Side-chain edits to a two-helix minibinder against a SnoaL-like protein

The chemical problem at this site was to cover a greasy surface with charged borders. The target, a SnoaL-like domain-containing protein, presented aromatic and aliphatic side chains, mostly on helices, flanked by lysines and arginines. Any partner had to fit the nonpolar part while accommodating those charges.

Target sequence: MIENSEEKKYSKYNIESLEQLIELWEKTYNEQGKLDWSHLLPYYADDIVFRDSIQEIHGIDEFKAMVERLTKRSQELRMKIVNAVKEGNLIFVEWEMTILFKKTRKSVVYGASRLILNDEGKIASQRDYYDLWGDIFDNIPGFNKLYRKFMRRVFG

Starting binder, 65 residues: NNGGEDEAEREYIAFLLSMTRIMLSIVEAVLKNRGASMSADTLRDTEEFQRALKRLIARYERMLQ

Modelled complex:
């Protein structure tokens, strides 16, 4: 059978520039216009360690499941990279993620990620930084001021 | 059924409810432990936030019925 062979893509999936990373992360919809972020996954190492304000995930299978849960529960998911810097294998990005769930209001999450590339140029470590409580309450009309006043008065 | 998408959304709302309950617990602990020493402005703002959290919890509970 010679008509078509599967292209081996593993050696092609490395991150070489910030421009490439930005394009990959901001594309949350596939060519059919459906919400699908799975094109990112080949750029992650099999032994990826992901950590955020909620959980720590080890390995590509659990990371894939997390990404799929996020996209499955969302009606709309948009990623905007605000700033990015790269120094060798270390990448920091600042982002805004807009999420619409079915029964909640559209929300914007403001965050940053620290990425470490391995020797193959794949993401082997990712830490996401975002304001867990603020991102919950800032997107509820009237609550952001109450939350921020409480925090400032009691802990500020 | 449409259970997969509905279940994912219910899980997210349950998460929001849990986080809101935790914040209410923090606010109530602050009131219990520091309320007598709060300025009038701090107490008012804290109690206003407490009441708002209780209303939000009730709303999430209704969504999960």
């Amino acid at each position: 059978m010679i008509e078509n062979s599967e292209e081996k893509k593993y050696s092609k999936y490395n991150i070489e520039s910030l421009e490439q990373l930005i394009e990959l992360w901001e594309k949350t919809y596939n060519e059919q216009g459906k919400l699908d972020w799975s094109h990112l996954l080949p750029y992650y190492a099999d032994d990826i360690v992901f950590r955020d304000s909620i959980q720590e995930i080890h390995g590509i299978d659990e990371f894939k499941a997390m990404v799929e849960r996020l996209t499955k529960r969302s009606q709309e998911l948009r990623m905007k990279i605000v700033n990015a810097v790269k120094e060798g294998n270390l990448i920091f990005v600042e982002w805004e993620m807009t999420i619409l769930f079915k029964k909640t209001r559209k929300s914007v999450v403001y965050g940053a990620s620290r990425l470490i590339l391995n020797d193959e140029g794949k993401i082997a470590s990712q830490r996401d930084y975002y304001d867990l409580w603020g991102d919950i309450f800032d997107n509820i009309p009237g609550f952001n001021k109450l939350y921020r006043k409480f925090m400032r008065r009691v802990f500020g | 059924n449409n259970g997969g998408e509905d279940e994912a959304e219910r899980e997210y709302i349950a998460f929001l409810l849990s986080m809101t309950r935790i914040m209410l617990s923090i606010v109530e602990a602050v009131l219990k432990n520091r309320g007598a020493s709060m300025s009038a402005d701090t107490l008012r703002d804290t109690e206003e936030f407490q009441r708002a959290l209780k209303r939000l919890i009730a709303r999430y509970e209704r969504m999960l019925q």

All structures and binding effects described here were computed, and none was measured. Each mutant was built on the best design so far, called the baseline, and compared with it.

In the starting model, the binder's first helix ran from the target's K102 and K103 loop, past W133, to V154. Its second helix lay against the target's F137, F143, L146 and F150.

The first mutant combined R34V and L56S, and it was a much poorer predicted binder. In the binder's first helix, R34 had hydrogen-bonded to the backbone of target V154, while L56 in the second had rested against target F137, I140 and F143. Valine cannot make that side-chain bond, and serine is small and polar for such an oily patch. The mutant could not be placed reliably on the target, and the two edits' effects could not be separated. Neither was kept.

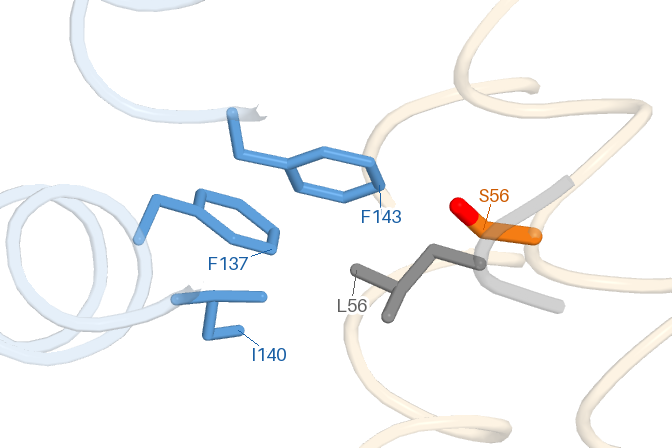
L56S, with the old side chain in gray, the new one in orange and target F137, I140 and F143 in blue. Throughout, dashed lines are the polar contacts of just the one model drawn; the description keeps to bonds found in a majority of the models.

With M23F, in the first helix, the modelled interface improved. Methionine had touched target W133, F137 and Y147, and phenylalanine kept these while also reaching F150. A rigid ring plausibly suited this aromatic cluster. Nearby, binder V30 lost contact with F150, and binder L53 shifted from target F137 to F143. This mutant became the baseline.

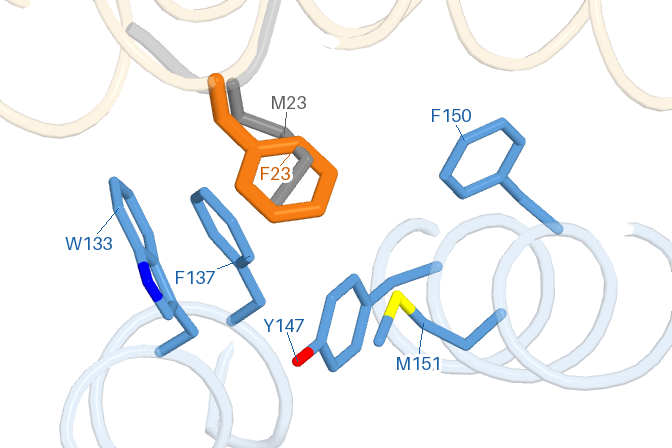
M23F among target W133, F137, Y147, F150 and M151.

E5D, near the binder's N terminus, was predicted to be tolerated, with no real change. The starting salt bridge from E5 to target K102 was already absent in the baseline, where the glutamate only grazed target K72. The shorter aspartate kept the charge and merely brushed K72, R73 and K102. The baseline stayed as it was.

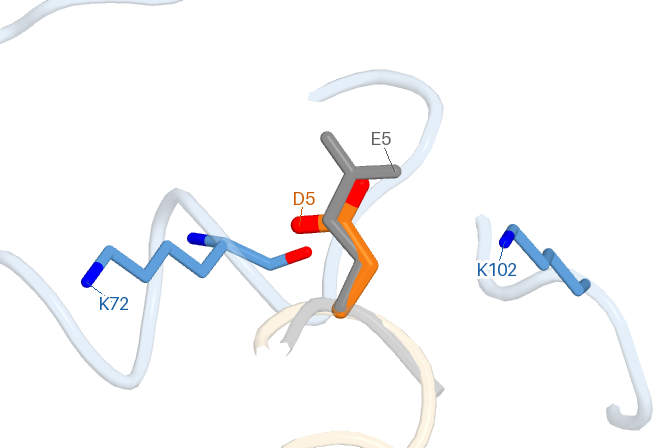
E5D beside target K72 and K102.

Pairing E5D with F23M gave a poorer predicted binder. Position 5 remained at the fringe of target K72. Methionine at 23 gave up target F150, and binder L53 regained target F137. Since E5D alone had been neutral, losing the ring was the likelier cause, and the pair was dropped.

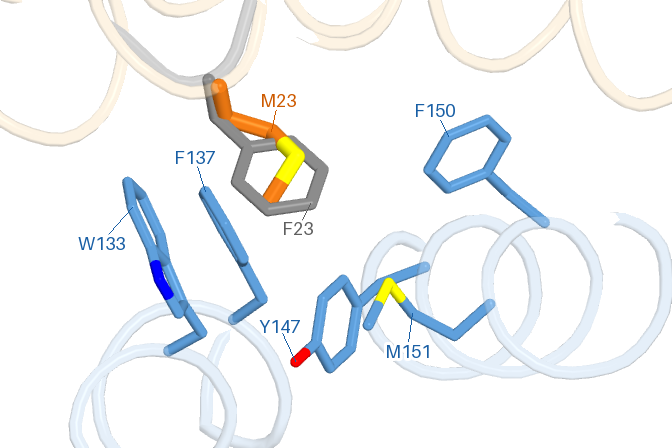
F23M with target W133, F137, Y147, F150 and M151.

R34I was predicted to be damaging. The arginine's hydrogen bond to the backbone of target V154 gave way to a glancing touch from isoleucine, and binder D45 stopped packing against target R153. This edge of the site seemed to favor a long hydrogen-bond donor over a branched hydrocarbon, and R34 was retained.

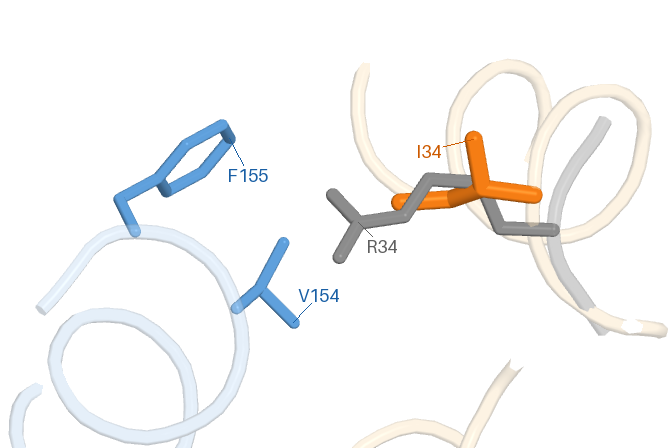
R34I near target V154 and F155.

The next mutant carried E5D and L16K, and the modelled interface improved. Binder D5 now formed a salt bridge with target K102. Lysine at 16, in the first helix, lay against target I136 as leucine had, which its long hydrocarbon stem allows despite the charged tip. Binder I13 also gained contact with target T104, and binder T20 with target F137. The earlier neutrality of E5D pointed toward L16K, but the lysine was never tried alone. Both edits entered the baseline.

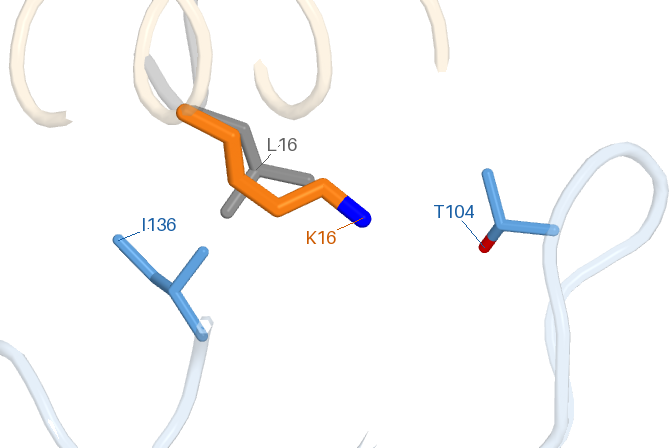
L16K beside target T104 and I136.

R10N produced a better predicted binder. This first-helix arginine had made no lasting contact with the target, whereas asparagine hydrogen-bonded to target K103. Binder E9 and K16 also gained hydrogen bonds to target T104, and binder I13 packed against K103. Replacing a positive charge with a neutral amide beside a lysine-rich loop may have let the helix settle more snugly. The edit was carried forward.

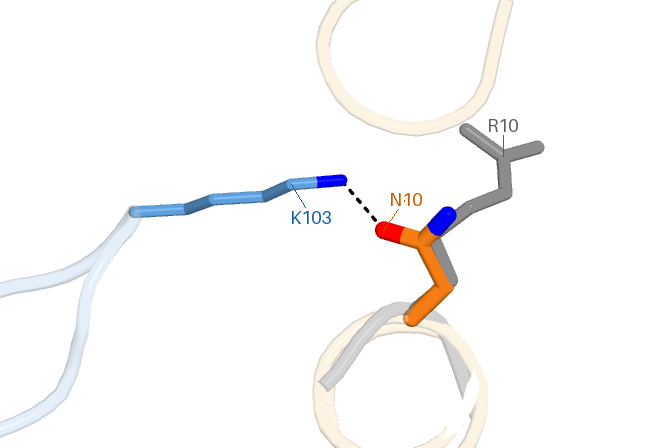
R10N next to target K103.

When R34I was tried on this baseline, the modelled interface deteriorated. Isoleucine again only skimmed target V154 and could not replace the hydrogen bond to its backbone. The same result in a second background strengthened the case for arginine, which stayed.

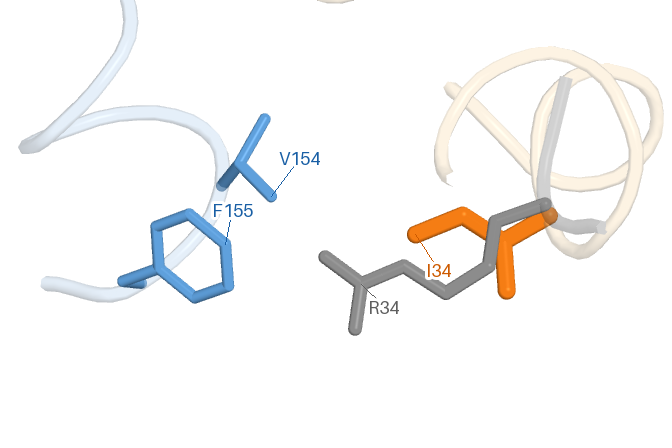
R34I with target V154 and F155.

A52L, in the second helix, was predicted to be severely damaging. Alanine had sat against target F143, and with leucine no dependable binding arrangement emerged. The methyl group probably occupied a gap too tight for a larger side chain, however hydrophobic. The edit was discarded.

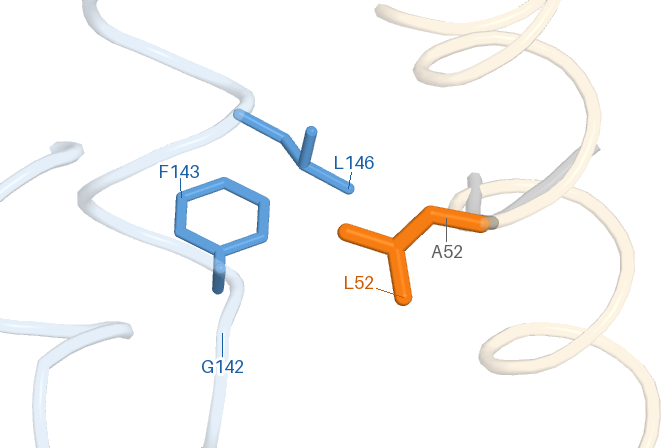
A52L facing target G142, F143 and L146.

D5M was predicted to be tolerated, leaving the design about level with the baseline. By then D5 had slipped back to faint contact with target K72, and methionine instead leaned on target Q75. Trading an acid for a nonpolar residue with so little effect suggested that this position contributed little. D5 remained.

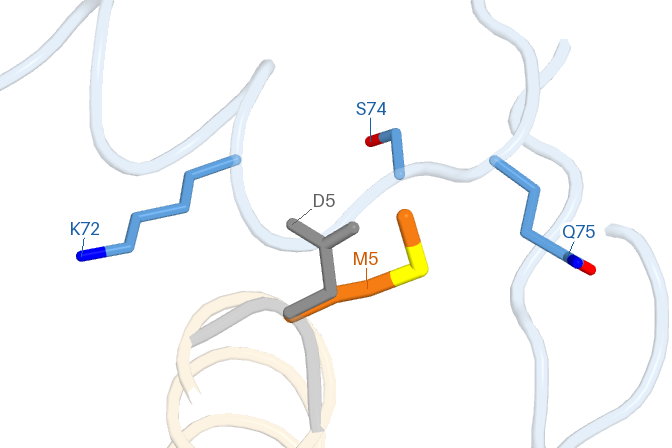
D5M near target K72, S74 and Q75.

F49W made a much poorer predicted binder. In the second helix, phenylalanine had nestled among target F143, L146, Y147 and F150, and tryptophan kept these partners and added F137. Farther away, however, binder E9 and K16 lost their hydrogen bonds to target T104, and binder A8 lost target K72. The larger ring may have shifted the whole binder, so that a local gain cost contacts elsewhere. F49 was kept.

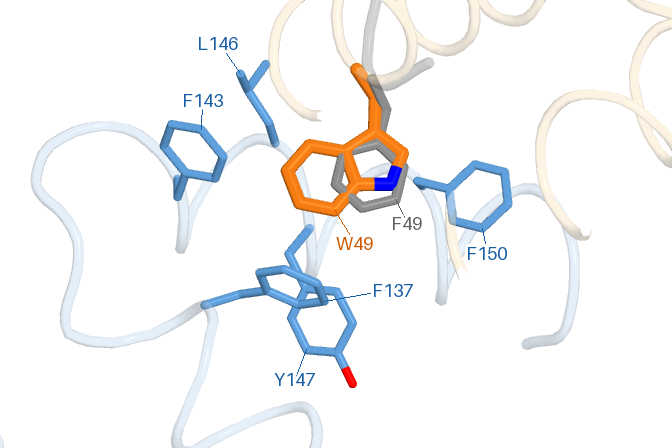
F49W among target F137, F143, L146, Y147 and F150.

With F23N and V27T together, the modelled interface deteriorated sharply, and no convincing complex was obtained. Binder F23 had contacted target W133, F137, Y147 and F150, and V27, a turn along the helix, had also touched F150. Both edits put polar groups against aromatic surface, where shedding water would probably go unrewarded. Their separate costs were unknown, and neither was adopted.

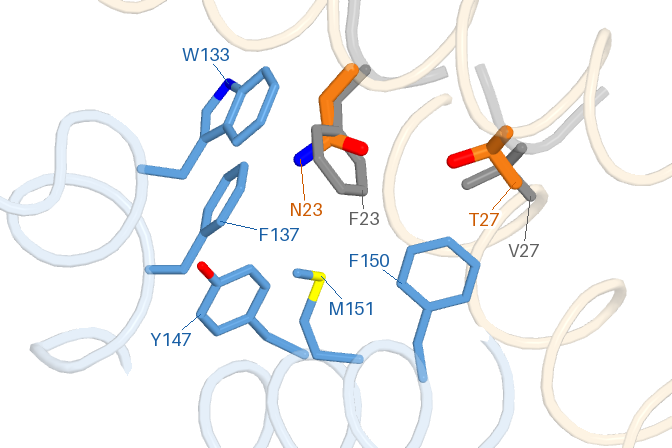
F23N and V27T with target W133, F137, Y147, F150 and M151.

A52F was predicted to be highly damaging. In place of alanine's contact with target F143, the model offered no trustworthy placement of the binder. An aromatic ring thus fared like leucine, consistent with a shortage of room at this position. Alanine stayed.

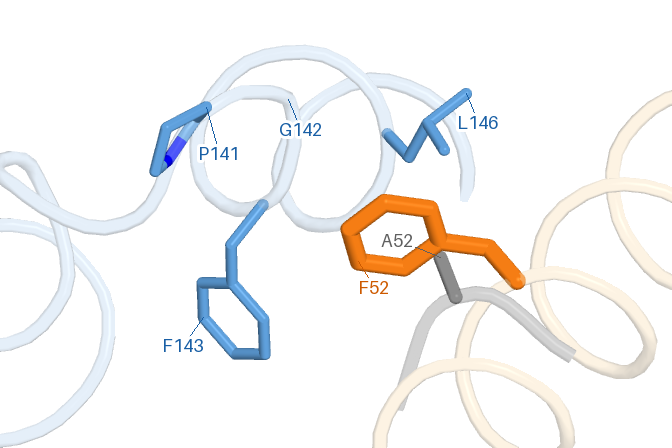
A52F facing target P141, G142, F143 and L146.

The mutant with F15L and V27R was a far poorer predicted binder, and its position on the target was uncertain. In the first helix, F15 had covered target I54 and V27 had met target F150. Leucine offered less surface, while arginine brought bulk and charge to a nonpolar contact close to the target's own basic residues. Either edit could have been responsible, and both were set aside.

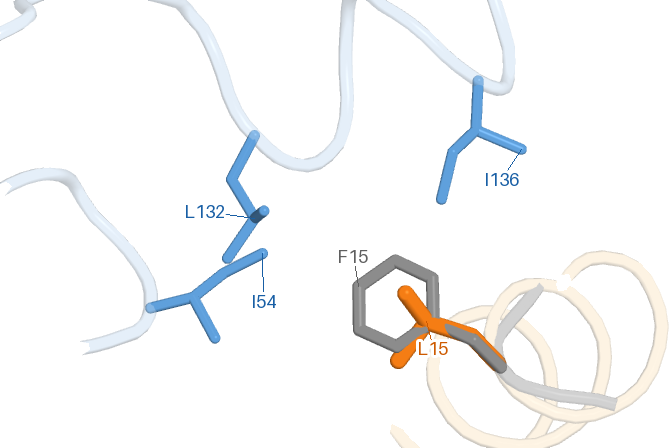
F15L, with the mutant laid onto the earlier design's pose, near target I54, L132 and I136.

M19F caused the modelled interface to deteriorate markedly. Methionine, midway along the first helix, had packed against target L132, W133 and I136 and made a backbone hydrogen bond to W133. Phenylalanine touched the same residues, but that bond disappeared, as did the one from binder K16 to target T104. A flexible chain perhaps fitted here in a way that a rigid ring could not. M19 was retained.

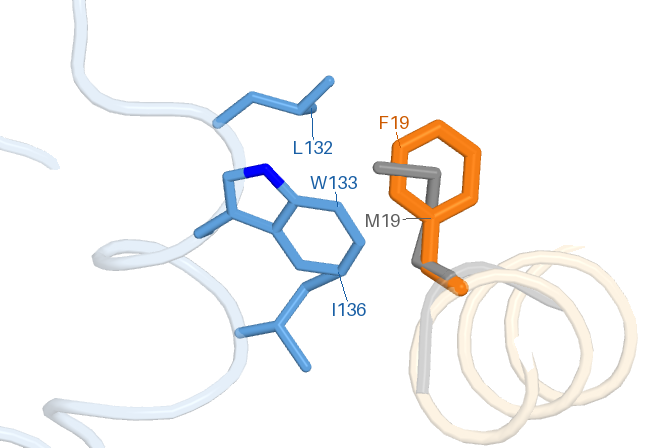
M19F against target L132, W133 and I136.

F23M on its own was predicted to be tolerated, with little change from the baseline. Methionine held on to target W133 and F137 but lost Y147 and F150. The contacts did not explain why this cost so little, given the ring's earlier advantage, though the edits adopted since may have made it less important. F23 stayed.

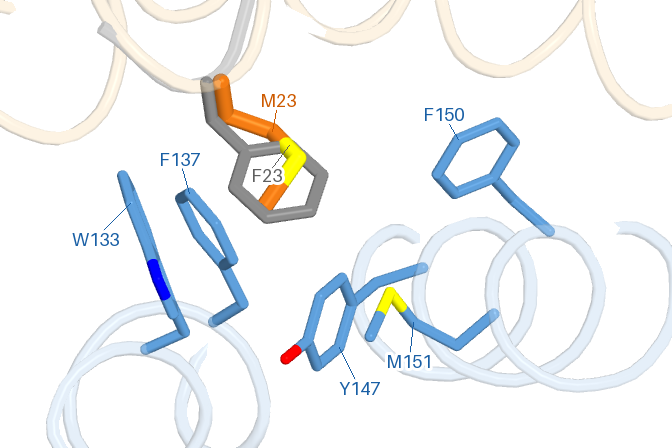
F23M among target W133, F137, Y147, F150 and M151.

The best design overall carried E5D, R10N, L16K and M23F. It was a far better predicted binder than the starting design, and its interface was modelled with confidence.

Final binder: NNGGDDEAENEYIAFKLSMTRIFLSIVEAVLKNRGASMSADTLRDTEEFQRALKRLIARYERMLQ

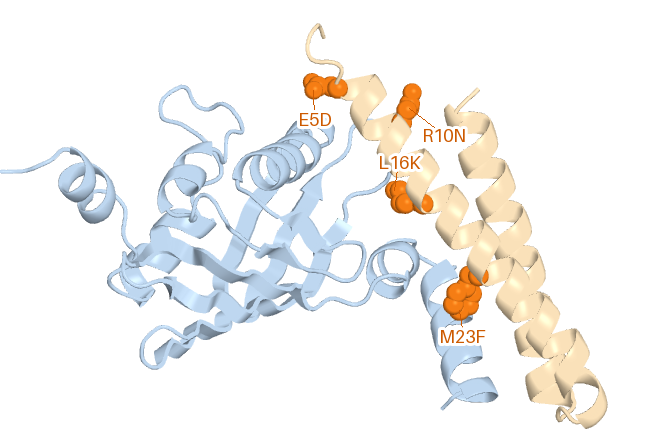
The whole final complex, with the target in pale blue, the binder in pale orange and the side chains that differ from the start as orange spheres.

For this target, the predictions favored a closely fitted nonpolar center. On the binder's first helix, that meant flexible methionine at 19 against target L132, W133 and I136, and a large hydrophobic residue at 23, where phenylalanine helped early and methionine later did about as well. On the second helix, it meant phenylalanine at 49 and a small alanine at 52, both against target F143. Binder F15, V27 and L56 also made nonpolar contacts that seemed worth preserving, although they were changed only in paired edits.

At the borders, the predictions favored hydrogen bonding. Binder E9, N10 and K16 engaged the target's K103 and T104, and R34 reached the backbone of target V154. Binder D6 and D45 formed salt bridges with target K102 and R153, though neither was varied, while position 5 accepted an acid or methionine. The changes to avoid were extra bulk at 49 or 52, a rigid ring at 19, loss of the donor at 34 and, more tentatively, polar or charged groups at 23, 27 and 56.